# An antibody Fv against ThiS, step by step

The target was the thiamine biosynthesis protein ThiS from Ruminobacter: MIVFVNDEKVETSASSLEELLSGLQGLPEYYSVAVNDEIVPRGTYASCVLKENDCITVFAFMQGG

The starting antibody Fv had these heavy and light variable domains: VH: EVQLVQSGAEVKKPGSSVKVSCKASGGTSRSYVDSWVRQAPGQGLEWMGAINPKGGRTNYAQKFQGRVTITADESTSTAYMELSSLRSEDTAVYYCAREDGYLLAPDYWGQGTLVTVSS VL: NFMLTQPHSVSESPGKTVTISCTRSSGKSGIGLIQWYQQRPGSAPTTVIYENISRYSGVPDRFSGSIDSSSNSASLTISGLKTEDEADYYCQSYDFTEELHVFGGGTKLTVL

Antibody residues are marked heavy or light and numbered sequentially along each chain; all others belong to ThiS. Nothing was measured: the structures, and every change in binding, came from a computer model's assessment of each variant.

In the starting complex, loops from both chains surrounded ThiS Phe61, while the heavy chain also covered Met62. Heavy Leu104 lay against Tyr31 and Ser32, and the light chain reached across Phe59 and Ile39 to the positively charged Arg42. Each step altered the template, meaning the best design so far.

## The Phe61 and Arg42 sides of the site

Step 1 combined heavy p.Val33Leu, p.Arg57Leu and p.Tyr102Leu, and gave a predicted loss. In the template, heavy Val33 touched Phe61 and Met62, heavy Arg57 lay along Met62, and the backbone of heavy Tyr102 hydrogen-bonded to Arg42. The variant could not be placed reliably, so its contacts offered no explanation.

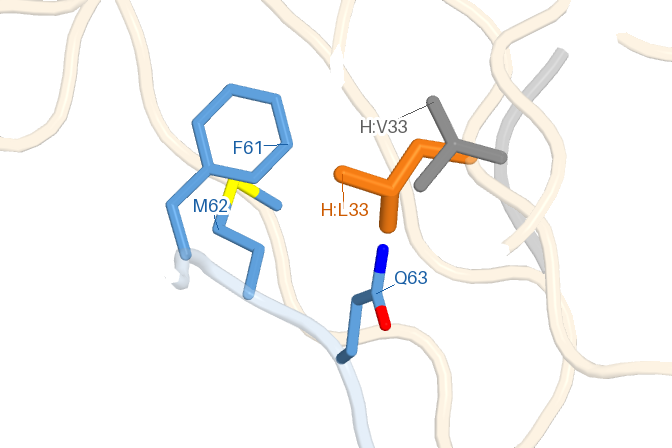
Heavy p.Val33Leu is shown near Phe61, Met62 and Gln63, with the old side chain gray, the new one orange and ThiS residues blue. These views use one predicted model apiece and draw its polar contacts as dashes; the discussion ignores those that don't recur across predictions.

Step 2, light p.Glu51Met, was strongly disfavored by the calculation. The glutamate had formed a hydrogen bond with Ser32 and a salt bridge with Arg42. Methionine has similar reach but is uncharged and hydrogen-bonds poorly. Losing that polar pairing probably explained the result, although no trustworthy pose emerged to confirm it.

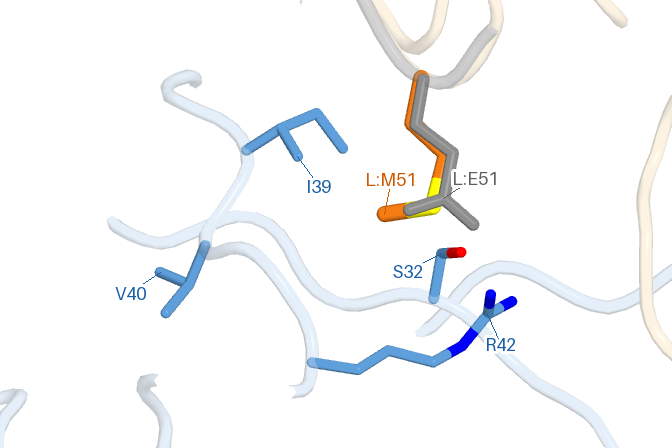
Light p.Glu51Met is laid onto the earlier pose beside ThiS Ser32, Ile39 and Arg42.

In step 3, heavy p.Leu104Tyr and light p.Glu99Ile brought a predicted loss. The leucine had rested on Tyr31 and Ser32, whereas the glutamate only grazed Phe61 and Met62. A rigid, larger ring may not have fitted the leucine's space, but the pose was uncertain and neither replacement was tested alone.

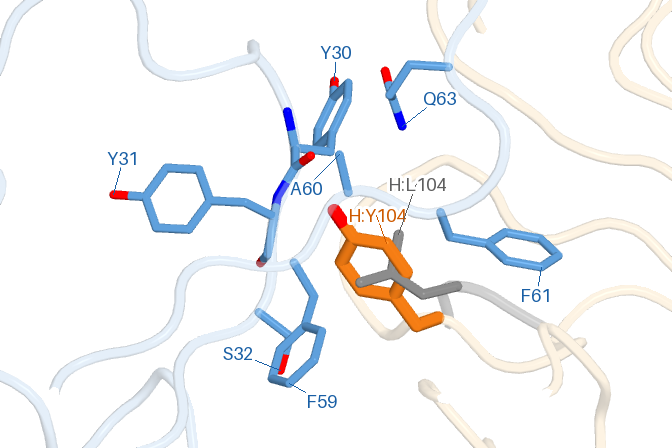
Heavy p.Leu104Tyr is shown among ThiS Tyr31, Ser32, Phe59 and their neighbors.

## Around Phe61 and Tyr30

Step 4, heavy p.Ser35Arg in CDR-H1, produced a predicted gain and became the template. Like the serine, the arginine only brushed Phe61. Around it, light Phe96 gained contact with that ring, heavy Ala50 and heavy Glu99 lost theirs, and heavy Leu104 left Ser32. The longer side chain may have acted indirectly by rearranging its neighbors, since its own contacts did not explain the gain.

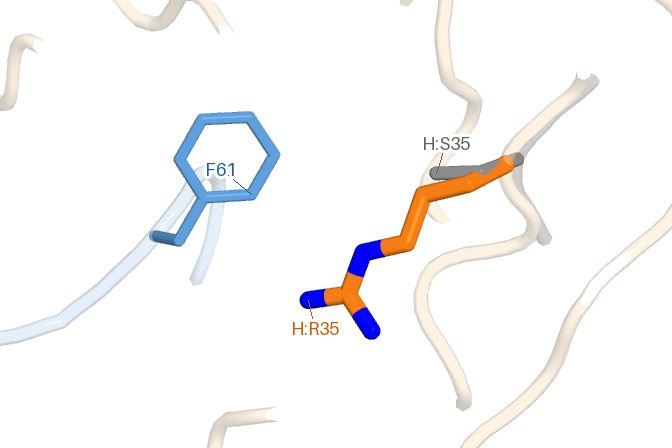
Heavy p.Ser35Arg is shown beside ThiS Phe61, with the old binder laid onto the new pose.

Step 5 joined heavy p.Ala50Met with light p.Phe96Val and p.Glu99Tyr, a combination the calculation disfavored. The methionine reached Phe61 as well as Met62, but the pose shifted. Where light Phe96 had covered Phe59, Ala60 and Phe61, valine met Asn6, Thr57 and Phe59. Hydrogen bonds from light Glu99 and heavy Asn52 to the Met62 backbone disappeared, suggesting that the new packing did not make up for a looser hold on this segment.

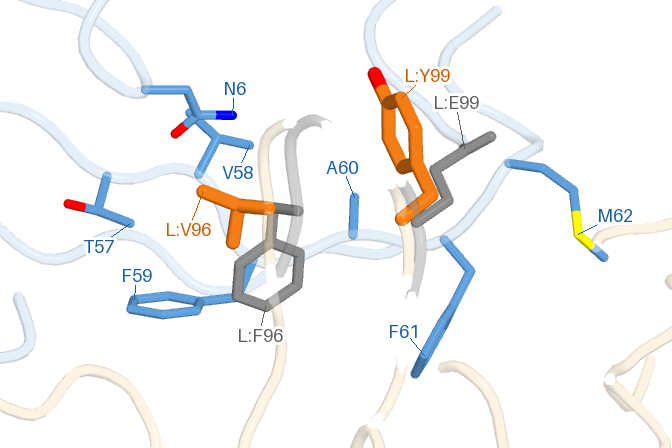
Light p.Phe96Val and p.Glu99Tyr are shown near ThiS Asn6 and Thr57 through Met62, with the old binder laid onto the new pose.

Heavy p.Arg30His, in step 6, left the prediction essentially unchanged and was not kept. Arginine had skimmed Glu29 and Tyr30, and histidine skimmed only Tyr30, as might be expected of a peripheral position. New packing between heavy Tyr102 and Arg42 brought no evident benefit.

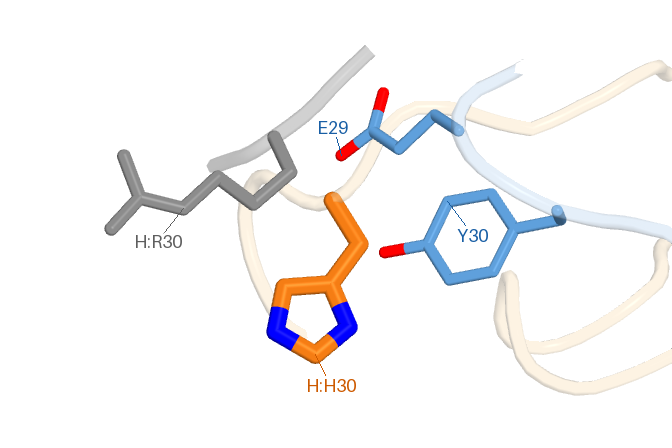
Heavy p.Arg30His is shown beside ThiS Glu29 and Tyr30.

Step 7 introduced heavy p.Ser31Trp, p.Ala50Ile and p.Gly101Met, for a predicted loss. The tryptophan found no lasting partner, the isoleucine reached Phe61, and the methionine settled against Tyr30. Light Glu99 also met Phe61, but heavy Val33 lost it. The added bulk may have displaced existing packing as much as extended it.

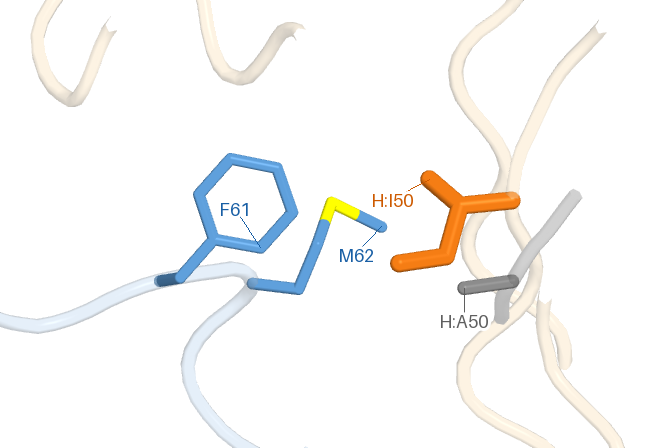
Heavy p.Ala50Ile is shown next to ThiS Phe61 and Met62.

## The light chain loops

Step 8, light p.Gly32Ala with light p.Ser54Leu, was favored by the calculation, and both were carried forward. Neither residue at light position 32 held a consistent contact. The leucine, however, lay against Pro41 and Arg42, where serine had scarcely reached Pro41. Light Glu51 added packing and a backbone hydrogen bond at Arg42, while light Glu99 lost its bond to Met62. Leucine suits a proline ring and the nonpolar stem of arginine, making it the likelier contributor, though it was not isolated.

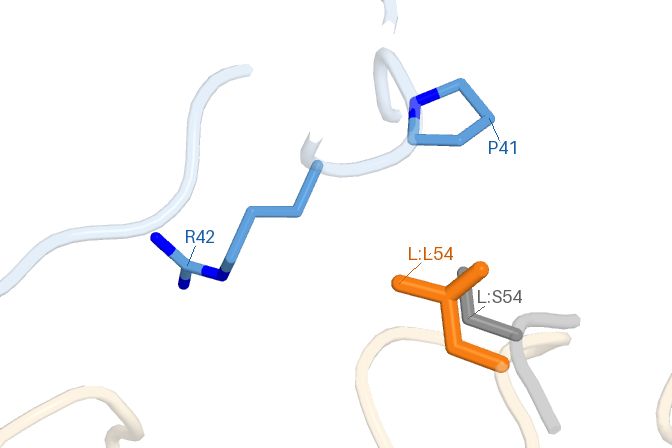
Light p.Ser54Leu is shown beside ThiS Pro41 and Arg42.

In step 9, light p.Ile31Val, p.Ala32Phe and p.Tyr94Ile yielded a predicted gain and formed the new template. Light Ile31 had only grazed Asp37, yet the smaller valine nestled among Ala34, Asp37, Ile39 and Phe59. The phenylalanine brushed Ile39, and light Ile94 kept the tyrosine's contact with Phe61. Heavy Trp47 also reached Phe61 and heavy Tyr102 engaged Arg42, although some light chain packing on Ser32 was lost. Together, the replacements seemed to seat the antibody better on a largely hydrophobic surface.

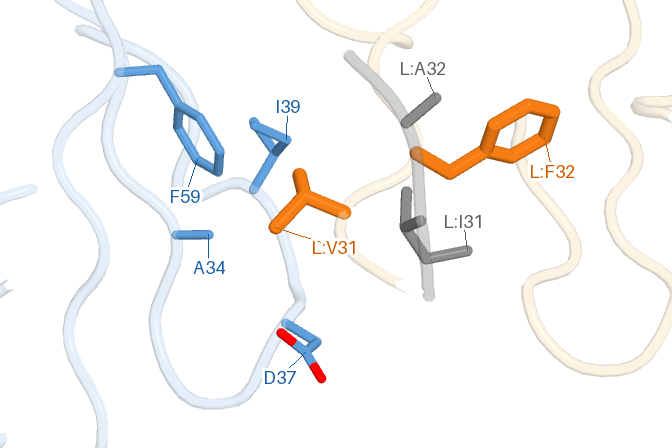
Light p.Ile31Val and p.Ala32Phe are shown with ThiS Ala34, Asp37, Ile39 and Phe59.

Step 10 combined heavy p.Thr58Leu with light p.Phe32Ala and p.His101Ser, and a predicted loss followed. The first two positions stayed marginal, near Met62 and Ile39 respectively. Light His101 had pressed against Phe61, which the short serine did not reach, and heavy Val33 and heavy Trp47 also lost that ring. Opening its enclosure plausibly outweighed new contacts from light Glu99 to Phe61 and heavy Arg57 to Gln63.

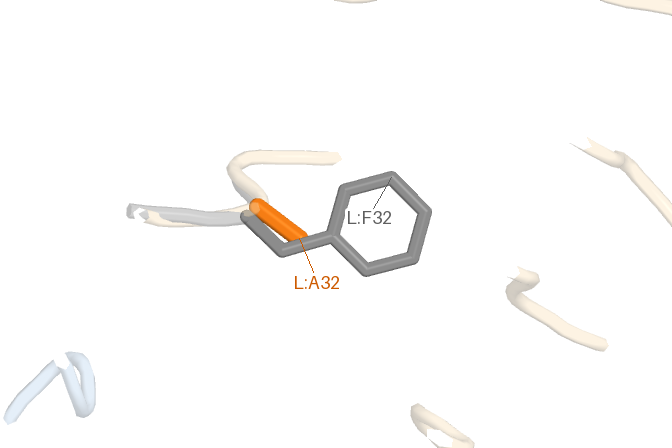
Light p.Phe32Ala is shown with no ThiS residue close enough to be drawn.

## The flanks at Tyr30 and Pro41

Heavy p.Arg35Gly and p.Gly101Thr, in step 11, were neutral in the calculation, so the template stood. The arginine had by now settled against Phe61. Glycine gave up that contact, but heavy Glu99 moved onto the ring, while the threonine only skimmed Tyr30. Such compensation may explain why a previously favored arginine could be removed in this combination.

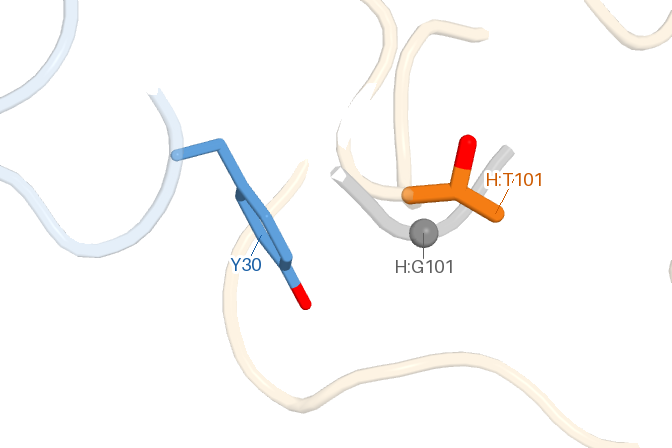
Heavy p.Gly101Thr is shown near ThiS Tyr30.

Step 12 paired heavy p.Arg30Leu with light p.Asn52Tyr and was disfavored by the calculation. The tyrosine covered Ile39 and Pro41, where asparagine had hardly reached Ile39, and heavy Tyr32 met Tyr30. However, the leucine lost the arginine's slight contact with Glu29 and Tyr30, and heavy Ser31 lost a hydrogen bond to Glu29. Removing a positive charge near Glu29 may have mattered, but the contacts did not settle the cause.

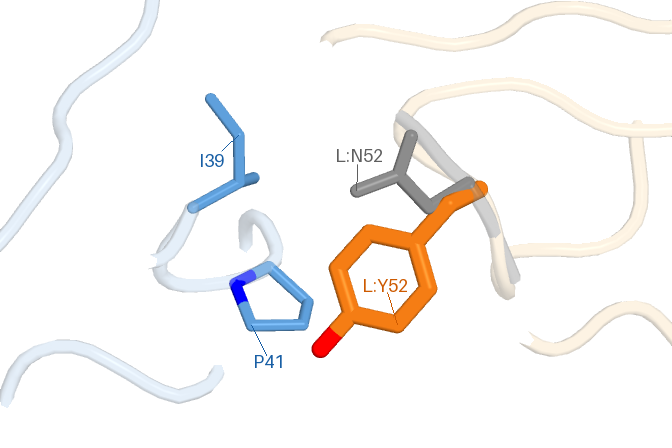
Light p.Asn52Tyr is shown beside ThiS Ile39 and Pro41.

## CDR-H2 and the ThiS tail

Step 13, heavy p.Arg57Trp and p.Gly101Tyr, resulted in a predicted loss. Tryptophan extended the arginine's Met62 contact along Gln63, Gly64 and Gly65, and tyrosine leaned on Tyr30. Meanwhile, heavy Trp47 left Phe61 and heavy Leu104 left Ser32, although light Glu99 reached Phe61. Covering a probably flexible tail may have been a poor trade for central packing.

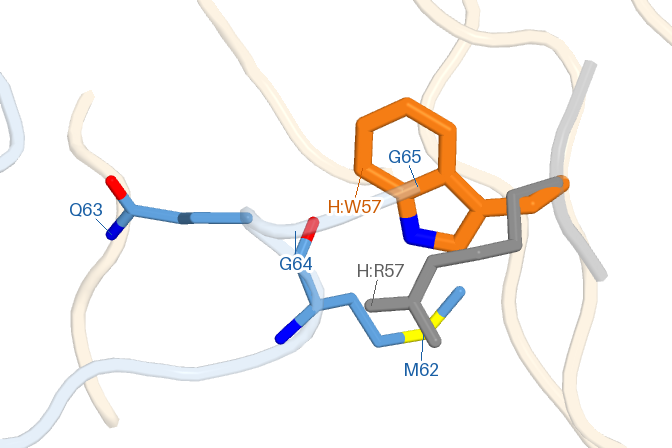
Heavy p.Arg57Trp is shown along ThiS Met62 through Gly65.

For step 14, heavy p.Thr58Ile and p.Asn59Asp, the calculation predicted a loss. Heavy position 58 still grazed Met62, and the aspartate lay against it as asparagine had. Light Glu99 lost Met62, and heavy Ser31 switched its hydrogen bond from Glu29 to Gln63. One possible cost was placing a negative charge against a nonpolar side chain.

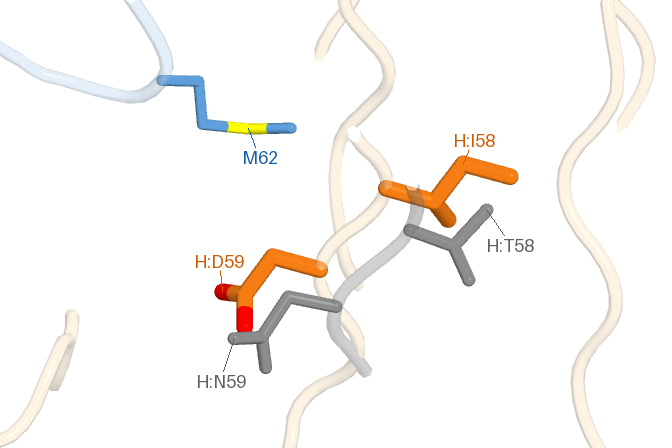
Heavy p.Asn59Asp and p.Thr58Ile are shown beside ThiS Met62.

## CDR-H3 and Arg42

Step 15 introduced heavy p.Tyr102Asp and p.Leu103Glu, which gave a predicted gain and were kept. The aspartate preserved the backbone hydrogen bond to Arg42, which requires no aromatic ring, and exchanged packing on Arg42 for Tyr30. The glutamate, like the leucine, only brushed Arg42, and heavy Ser31 lost its bond to Glu29. A more acidic loop may have complemented the arginine's charge, although neither new residue formed a salt bridge with it.

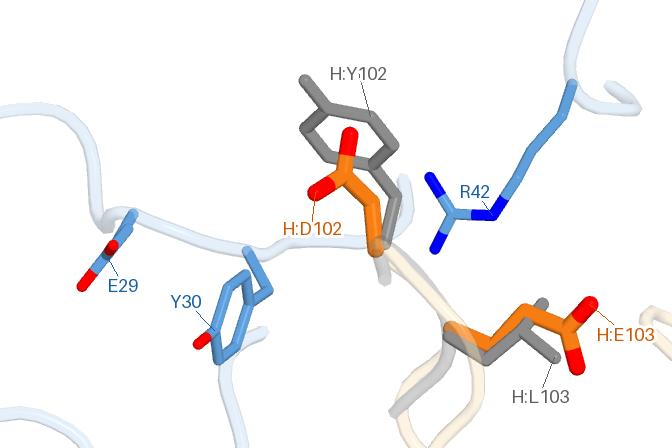
Heavy p.Tyr102Asp and p.Leu103Glu are shown with ThiS Glu29, Tyr30 and Arg42.

## The whole interface

The design from step 15 was the best overall, with a large predicted gain over the start and a confidently modelled interface. It carried heavy Arg35, Asp102 and Glu103, and light Val31, Phe32, Leu54 and Ile94.

Its sequences were: VH: EVQLVQSGAEVKKPGSSVKVSCKASGGTSRSYVDRWVRQAPGQGLEWMGAINPKGGRTNYAQKFQGRVTITADESTSTAYMELSSLRSEDTAVYYCAREDGDELAPDYWGQGTLVTVSS VL: NFMLTQPHSVSESPGKTVTISCTRSSGKSGVFLIQWYQQRPGSAPTTVIYENILRYSGVPDRFSGSIDSSSNSASLTISGLKTEDEADYYCQSIDFTEELHVFGGGTKLTVL

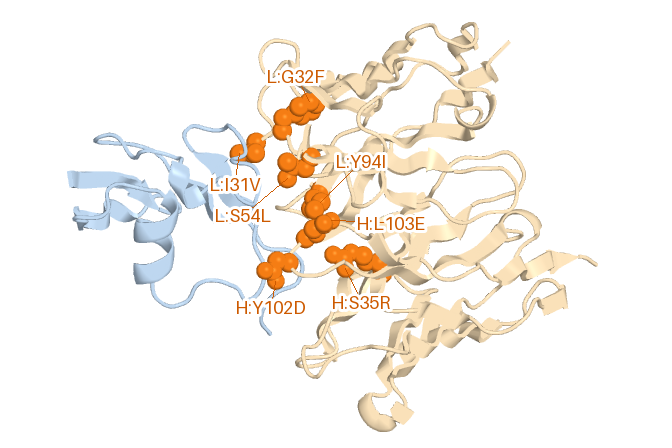
The final complex is shown with ThiS pale blue, the antibody pale orange and side chains that differ from the start as orange spheres.

The predictions favored enclosing Phe61 with heavy Val33 and Trp47 and light Ile94 and His101, while heavy Asn52 hydrogen-bonded to the Met62 backbone. On the neighboring surface, they favored aromatic light Phe96 over Phe59 and moderate aliphatic side chains at heavy 104, light 31 and light 54. Near Arg42 they favored acidic residues, most clearly light Glu51 and, as a pair, heavy Asp102 and Glu103.

They disfavored losing the light Glu51 carboxylate above all. With less certainty, because the replacements came in groups, they also disfavored shrinking light Phe96 or His101, enlarging heavy Val33, Ala50 or Leu104, and placing an acid at heavy 59. Bulky residues at the rim often added contacts without a predicted gain, particularly when packing around Phe61 was disturbed.